The target was the chemotaxis protein CheW from Gammaproteobacteria.

Target sequence: MDRRTYKGRQKEKKKVLRRSGKAPVLHCMLVPTEPEPLLLPTSVMAEVIDFQPPRPTEDAPPWLLGEVDWENRQVPVFSFGALINGTEVGDIPKRARIMILKSLTDSTRVPYLGLLMSDLPRPVQIEQSDLVETGDDKKSLGVFSHVRFEKENAIIPDMDRLAHLVTHATFGALPITRLDA

Starting nanobody, numbered sequentially along the chain: QVQLQESGGGLVQAGGSLRLSCATSTHALELYPIAWFRQAPGKEREFVAVLNLGGTNTDYANSVKNRFTISRDNAKNTVYLQMNSLKPEDTAVYYCAAVTGGRRGYRSAGISNWGQGTQVTVSS

The predicted pose of the binder on its target:
Amino acid sequence: MDRRTYKGRQKEKKKVLRRSGKAPVLHCMLVPTEPEPLLLPTSVMAEVIDFQPPRPTEDAPPWLLGEVDWENRQVPVFSFGALINGTEVGDIPKRARIMILKSLTDSTRVPYLGLLMSDLPRPVQIEQSDLVETGDDKKSLGVFSHVRFEKENAIIPDMDRLAHLVTHATFGALPITRLDA
Amino acid sequence: QVQLQESGGGLVQAGGSLRLSCATSTHALELYPIAWFRQAPGKEREFVAVLNLGGTNTDYANSVKNRFTISRDNAKNTVYLQMNSLKPEDTAVYYCAAVTGGRRGYRSAGISNWGQGTQVTVSS
Repeated sequence: MDRRTYKGRQKEKKKVLRRSGKAPVLHCMLVPTEPEPLLLPTSVMAEVIDFQPPRPTEDAPPWLLGEVDWENRQVPVFSFGALINGTEVGDIPKRARIMILKSLTDSTRVPYLGLLMSDLPRPVQIEQSDLVETGDDKKSLGVFSHVRFEKENAIIPDMDRLAHLVTHATFGALPITRLDA
Repeated sequence: QVQLQESGGGLVQAGGSLRLSCATSTHALELYPIAWFRQAPGKEREFVAVLNLGGTNTDYANSVKNRFTISRDNAKNTVYLQMNSLKPEDTAVYYCAAVTGGRRGYRSAGISNWGQGTQVTVSS
């Protein structure tokens, strides 16, 4: 069933060789979340830590679990599944971990994010030509694209958008804009 | 603090329809799921429906499934509750709320997130 995909990959390798000699290899992590695992570059990961219950933030959205102490910082922890599809996190999985992510685009206010994982992440090496976009790309909140890799479906998250959402939820309740309406 | 304004309530005969609106503060739909609750006289406020942040997933109380539909218009910062096949037992004040996760749980929403409510009265 994957022969067409394999032949397409070989065609893409031929194109890359014509320009640069070889396709670059991406070092990524498959991160176990709901509804599908996330595919992230290893370079954005600072650390994987054991789950510890975050301290809740008053009036926070359900997807923002609160803050954990890490490296003398208070790091906000969020659930991707609750953000995308759920209204509550639900029970914390037995093998839960927190992945500490670098916020490369909003580093001045929330330099790190904590991502709730249901288990340990899995490292993968990917030639970009082997990554197939799937589904109609309706930009939904926090999703950059849906992809398939080696028969696994995954989500590439919109990290800039996620950092923006976490920052706004952490540092400010929404303005009271209806007081005069 | 998120501010909410309900509208669209009124008097309707059993079997009829109404659409409620919940105007939200700027960006509330960006950060918070929005839910509808209702409170009949002498009863506790009960969950009716919720729309998740992603915009595609909904949840409903069993008593309203297949009769009520929650939706949103992001351009207008408004959430709707379409109520069809109304029954006298649907008579209540309907509230929208921004869902918070803190110590209160998903289905009770934070006290500071309630709207003013809109009365729905279903006559037999």

All structures and binding effects here were computed rather than measured, so read each as a prediction.

## Step 1: Positions 31, 102 and 103

With L31V, G102P and R103G in place, predicted binding rose. In CDR1, Val31 kept leucine's backbone hydrogen bond to target Trp63 and its contact with His168, trading Leu165 and Leu174 for Ala169. In CDR3, two previously unengaged positions joined the interface: Pro102 rested against target Pro56 and Leu65, and Gly103 formed backbone hydrogen bonds with Pro62 and Val89.

The pose shifted, and binder Asn57 and Tyr106 gained contacts too. A rigid proline beside a flexible glycine may have fitted the loop to the target, though no swap could be credited alone. This variant became the current lead.

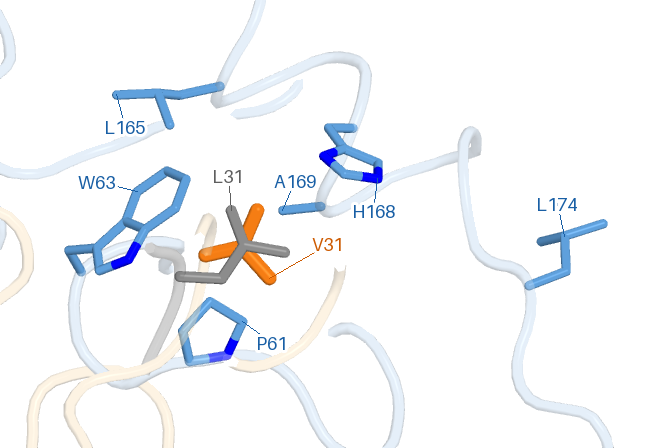
L31V near target Trp63, His168 and Ala169, with the old side chain gray, the new one orange and target residues blue. These views use one predicted model apiece and draw its polar contacts as dashes; the text follows the consensus of the predictions, so the two can differ.

## Step 2: Position 109

With A109S, the binder was expected to bind less tightly. Neither residue at this CDR3 position held a lasting target contact, but binder Gly103 lost both backbone bonds and Tyr106 left target Pro62. Any effect was presumably indirect, and the swap was dropped.

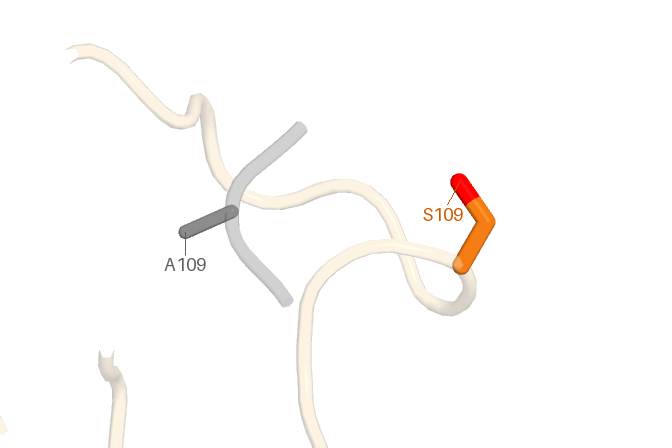
A109S, with the old binder laid onto the new pose and no target residue close enough to draw.

## Step 3: Positions 52, 99 and 103

The N52D, V99T and G103T variant sharply reduced predicted binding and could not be placed reliably on the target. In the current lead, CDR2's Asn52 bonded to the backbone of target Asn85, Val99 lay against Pro62, and Gly103 made its backbone bonds. Aspartate lacks asparagine's donor group, and threonine restricts the backbone more than glycine. Either might have mattered, and all three swaps were discarded.

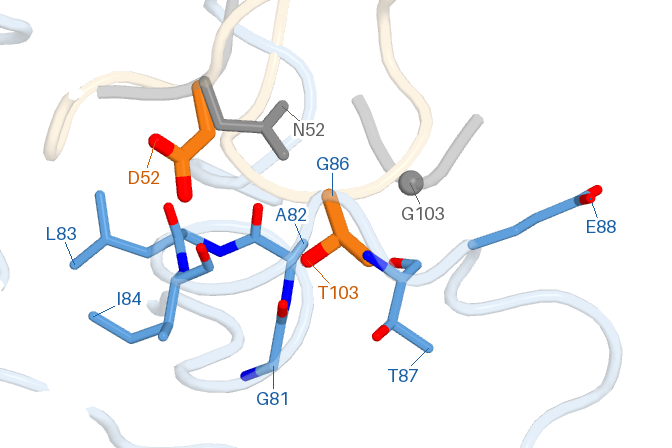
G103T and N52D, laid onto the earlier pose, near target Leu83, Ile84 and Glu88.

## Step 4: Position 105

Once G105V was made, the modelled interaction weakened. Gly105 in CDR3 had only grazed target Glu88, whereas valine pressed against it and added a backbone hydrogen bond. However, the pose moved, Gly103 lost its backbone bonds, and Tyr106 left target Pro62. The local gain apparently cost more elsewhere, so glycine stayed.

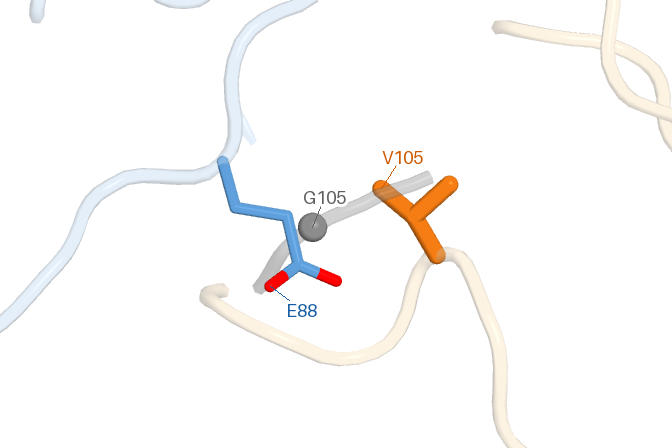
G105V beside target Glu88.

## Step 5: Positions 31, 32 and 103

Combining V31D, Y32S and G103S gave a large loss of predicted affinity, with no trustworthy pose. Val31 had touched target His168 and Ala169, a snug setting that probably suited a charge poorly. Tyr32 had bonded to the backbone of target Asp59 and covered Pro61, a reach serine could hardly match. The backbone-bonding Gly103 changed too, so the cause remained unresolved and nothing was kept.

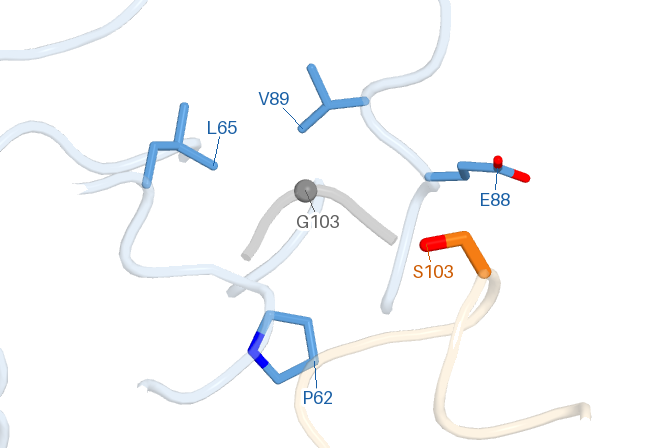
G103S, laid onto the earlier pose, near target Pro62, Leu65, Glu88 and Val89.

## Step 6: Positions 28, 56 and 111

The A28V, T56G and I111S mutant looked like an improvement in predicted binding. Positions 28 in CDR1 and 111 in CDR3 had no persistent target contact before or after. In CDR2, Thr56 had brushed target Lys139 and Ser140, while Gly56 brushed Lys138. Binder Asn52 gained a hydrogen bond to the backbone of target Leu83, perhaps through loop adjustment, but the swapped residues' own contacts explained little. All three entered the current lead.

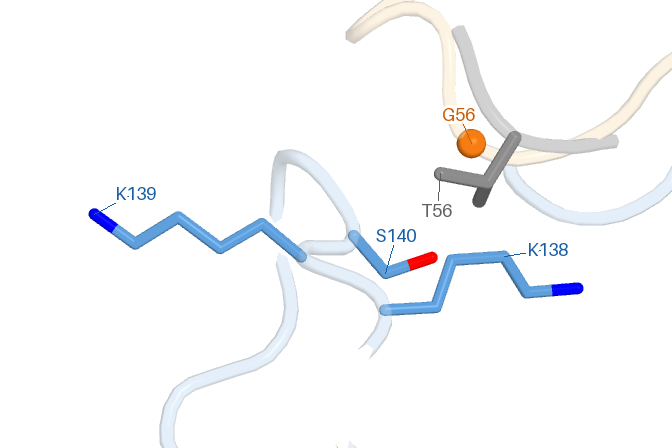
T56G near target Lys138, Lys139 and Ser140.

## Step 7: Positions 31, 32 and 105

With V31F, Y32G and G105A in place, predicted binding fell steeply, and no dependable pose emerged. Phenylalanine may have crowded valine's place beside target His168 and Ala169, while glycine removed the side chain that had reached Asp59 and Pro61. Ala105 added bulk where glycine had skimmed target Gly86 and Glu88. These effects could not be separated, and the current lead stood.

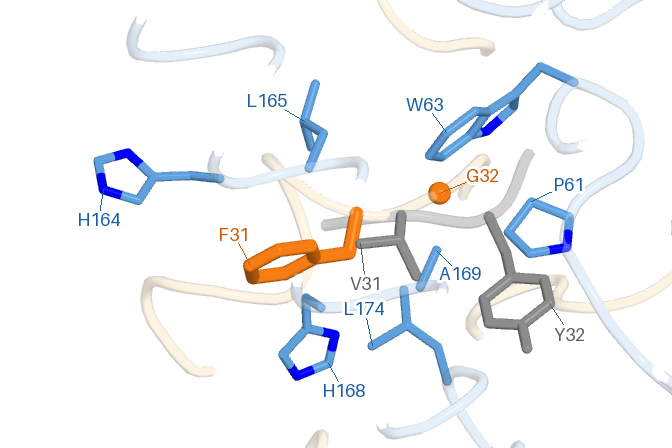
V31F and Y32G near target Pro61, Trp63, His168 and Ala169.

## Step 8: Positions 31, 52 and 53

With V31A, N52M and L53I, the binder was expected to bind far less tightly. Ala31 kept the backbone bond to target Trp63 but no longer reached His168 or Ala169. Met52 touched Gly86 in place of asparagine's bonds to the Leu83 and Ile84 backbone, while Ile53 retained leucine's contacts with Trp63 and Leu141.

The pose shifted, and binder Asn57 lost its bonds to target Ile84 and Asn85. Losing CDR2's polar attachment plausibly contributed, and the set was rejected.

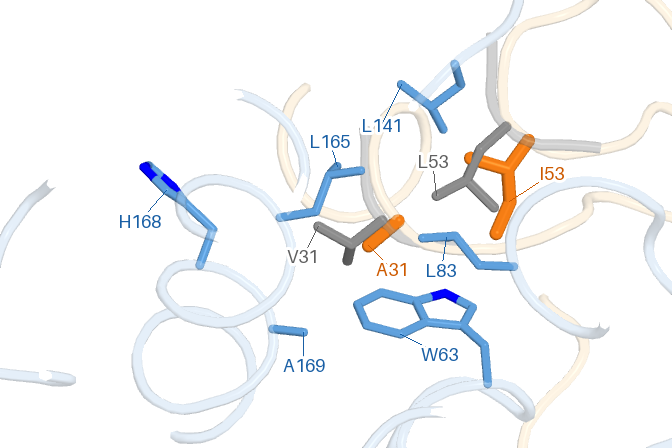
L53I and V31A near target Trp63, Leu141, His168 and Ala169.

## Step 9: Position 30

E30M reduced predicted binding relative to the current lead. Glu30 in CDR1 had hydrogen-bonded to His168 on a target helix, whereas methionine merely leaned against it. Binder Asn52 also lost both backbone partners. With target Arg161 and His164 nearby, this patch seemed to suit a carboxylate better than a nonpolar chain, and glutamate stayed.

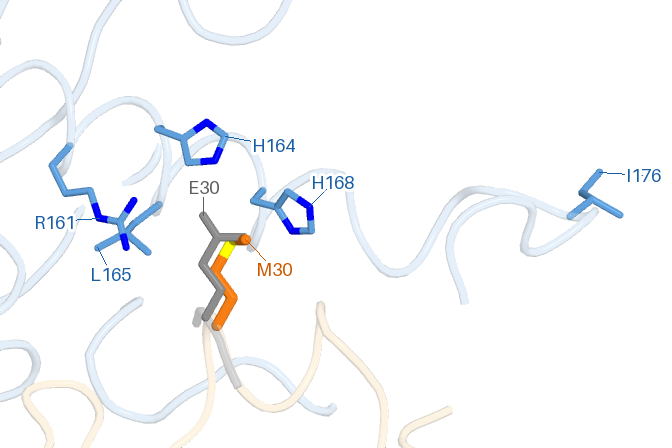
E30M near target Arg161, His164 and His168.

## Step 10: Position 106

Once Y106L was made, the modelled interaction strengthened. Tyr106 in CDR3 had touched target Pro62 and Gly86 and bonded to the backbone of Ala82, but leucine kept only the Gly86 contact. Binder Asn57 settled against target Asn85 while losing its bond to Ile84. The contacts did not readily explain the gain, although a smaller side chain may have fitted more easily. Leu106 joined the current lead.

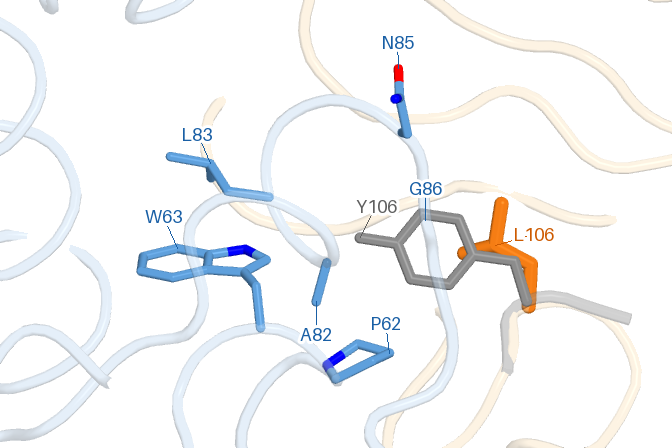
Y106L near target Pro62, Ala82 and Gly86.

## Step 11: Positions 32, 53 and 106

Combining Y32Q, L53V and L106S brought a loss of predicted affinity. Gln32 preserved tyrosine's contacts with target Asp59 and Pro61 but not Leu174. Val53 kept Leu83 and exchanged Trp63 and Leu141 for Leu165. Ser106 stayed against Gly86 and added a backbone bond to it.

Binder Asn52 moved its bonding from target Leu83 and Ile84 to Asn85, Asn57 regained Ile84, and Glu30 lost a salt bridge to Arg161. The new bonds apparently did not repay the lost nonpolar and ionic contacts, so none of these swaps was kept.

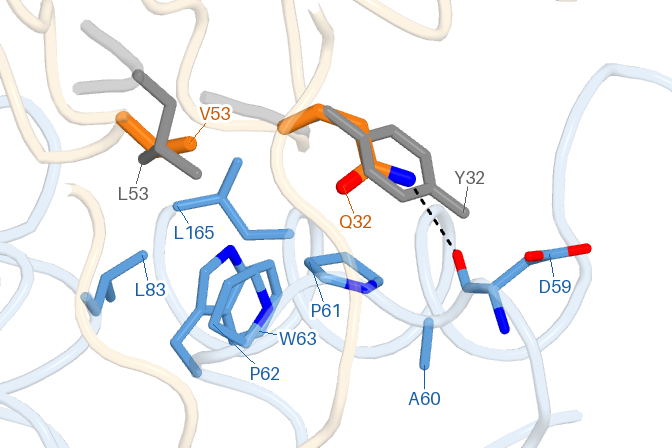
Y32Q and L53V near target Asp59, Pro61, Trp63 and Leu83.

## Step 12: Position 102

The P102H mutant looked like a large step backward in predicted binding. Histidine kept proline's contact with target Leu65 but exchanged Pro56 for Pro62. Binder Gly103 lost its bond to Pro62, and Asn52 its bond to Ile84. Proline's compact ring probably both filled this spot and positioned the neighboring backbone, so it was retained.

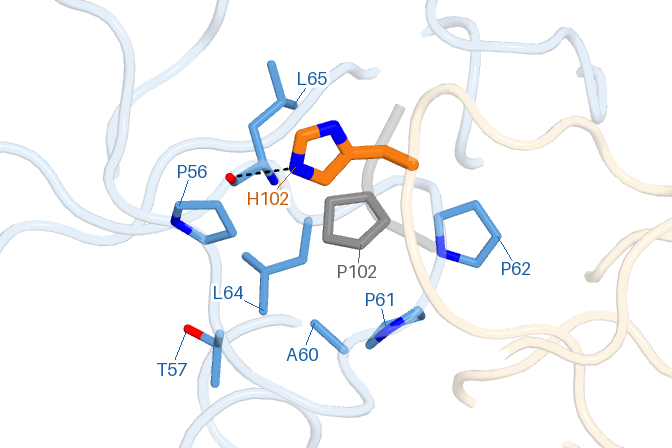
P102H near target Pro56, Pro62 and Leu65.

## Step 13: Positions 28, 52 and 101

With V28Y, N52M and G101R in place, predicted binding dropped sharply. Tyr28, like valine, stayed clear of the target, and Met52 again traded asparagine's hydrogen bonds for contact with Gly86. In CDR3, Arg101 kept glycine's backbone bond to target Ala60, added a bond to the Pro62 backbone, and lay against Pro62 and Leu65.

The pose shifted, binder Pro102 lost both its partners, and Asn57 no longer rested on target Asn85. Arginine may have displaced its own neighbor, though Met52 was also suspect. The current lead was unchanged.

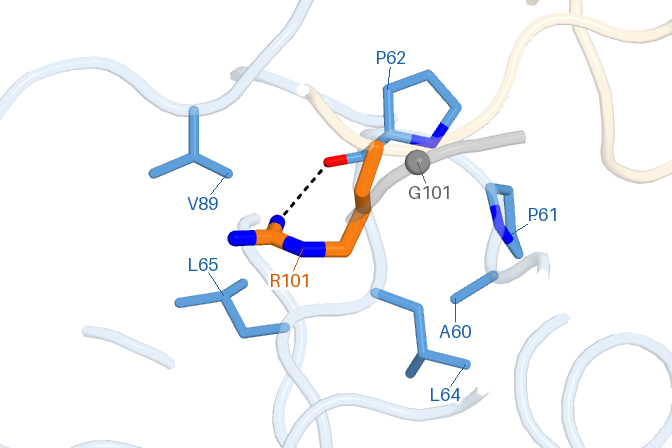
G101R near target Ala60, Pro62 and Leu65.

## Step 14: Position 102

With P102E, the binder was expected to bind much less tightly. Glutamate found no stable contact to replace proline's with target Pro56 and Leu65. The pose moved, Gly103 lost both backbone bonds, and Asn57 lost its close fit with target Asn85. Like histidine, glutamate seemed a poor substitute for a rigid, nonpolar ring, and proline stayed.

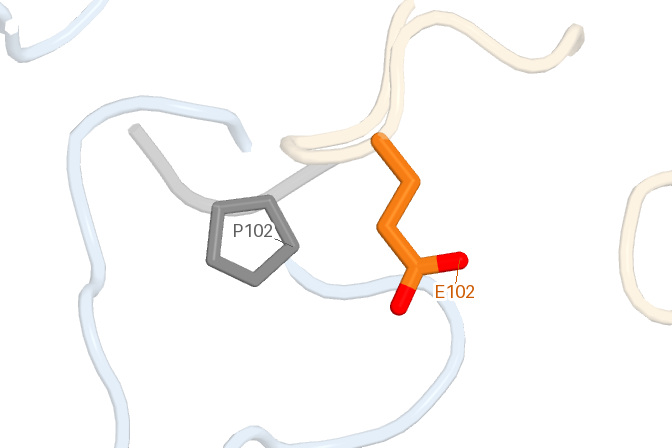
P102E, with the old binder laid onto the new pose and no target residue close enough to draw.

## Step 15: Positions 53, 104 and 106

The L53K, R104E and L106P variant greatly reduced predicted binding and left the pose uncertain. Lysine introduced a charge where leucine had nestled among target Trp63, Leu83 and Leu141. R104E reversed a charge lying close to target Pro62 and the acidic Glu88, and proline constrained the backbone where Leu106 had met Gly86. Any of these could have hurt, and all were dropped.

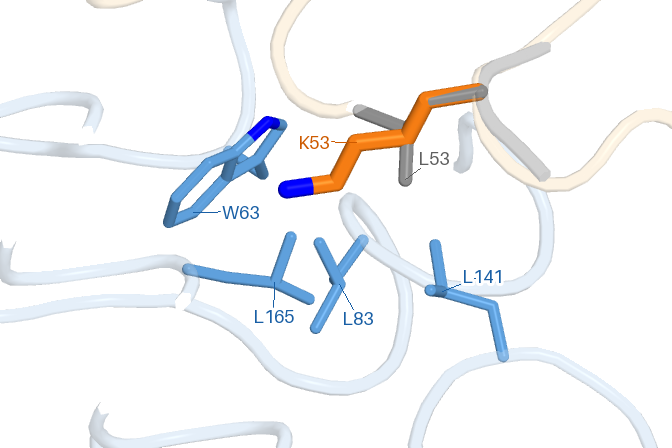
L53K, laid onto the earlier pose, near target Trp63, Leu83 and Leu141.

## Step 16: Position 109

When A109S was made in the current lead, the modelled interaction was essentially preserved. Again, neither residue engaged the target consistently. The loss in step 2 therefore may have depended on the surrounding sequence or reflected uncertainty in the prediction. Alanine was kept.

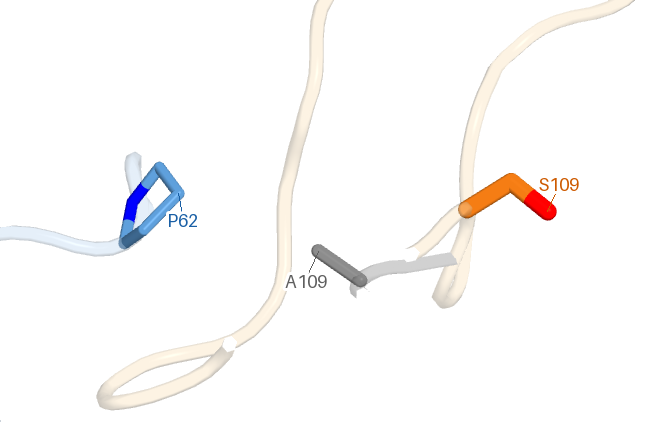
A109S near target Pro62.

## What the predictions favored

The best design came from step 10 and carried A28V, L31V, T56G, G102P, R103G, Y106L and I111S. Its interface was modelled with confidence, and it was predicted to bind far better than the start.

Final sequence: QVQLQESGGGLVQAGGSLRLSCATSTHVLEVYPIAWFRQAPGKEREFVAVLNLGGGNTDYANSVKNRFTISRDNAKNTVYLQMNSLKPEDTAVYYCAAVTGPGRGLRSAGSSNWGQGTQVTVSS

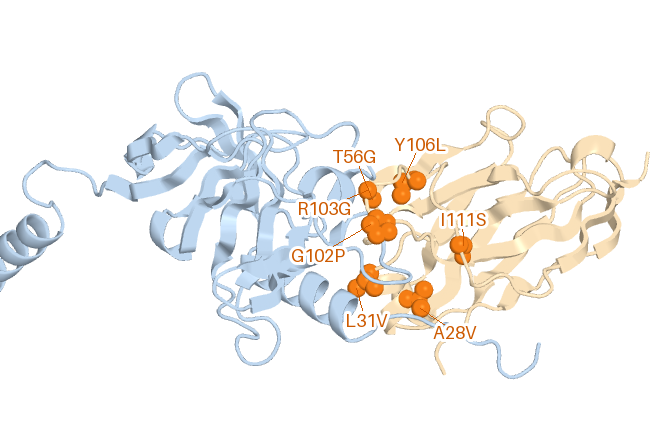
The final complex, with the target pale blue, the binder pale orange and side chains that differ from the start as orange spheres.

In CDR3, the predictions favored a close backbone fit: Gly101 bonded to target Ala60, Pro102 sat against Pro56 and Leu65, and Gly103 bonded to Pro62 and Val89. Proline had the clearest support, since both single replacements fared far worse. Single swaps also favored glycine over valine at 105 and leucine over tyrosine at 106.

In CDR1, they favored acidic Glu30 facing target Arg161, His164 and His168. They also favored medium-sized, nonpolar Val31 against His168 and Ala169, and Tyr32 spanning Asp59, Pro61 and Leu174. In CDR2, they favored a hydrogen-bond donor, Asn52, for the Leu83 and Ile84 backbone, and hydrophobic Leu53 among Trp63, Leu83 and Leu141. Apart from Glu30, these preferences rested on combined swaps. Binder Asn57 also held target Asn85, and framework Gln3, Leu4 and Glu6 engaged Arg178, though none of those four was varied.

The predictions argued against charges at the nonpolar sites, against losing CDR2's hydrogen bonds, and against bulk at the CDR3 glycines, where new contacts could come at a neighbor's expense.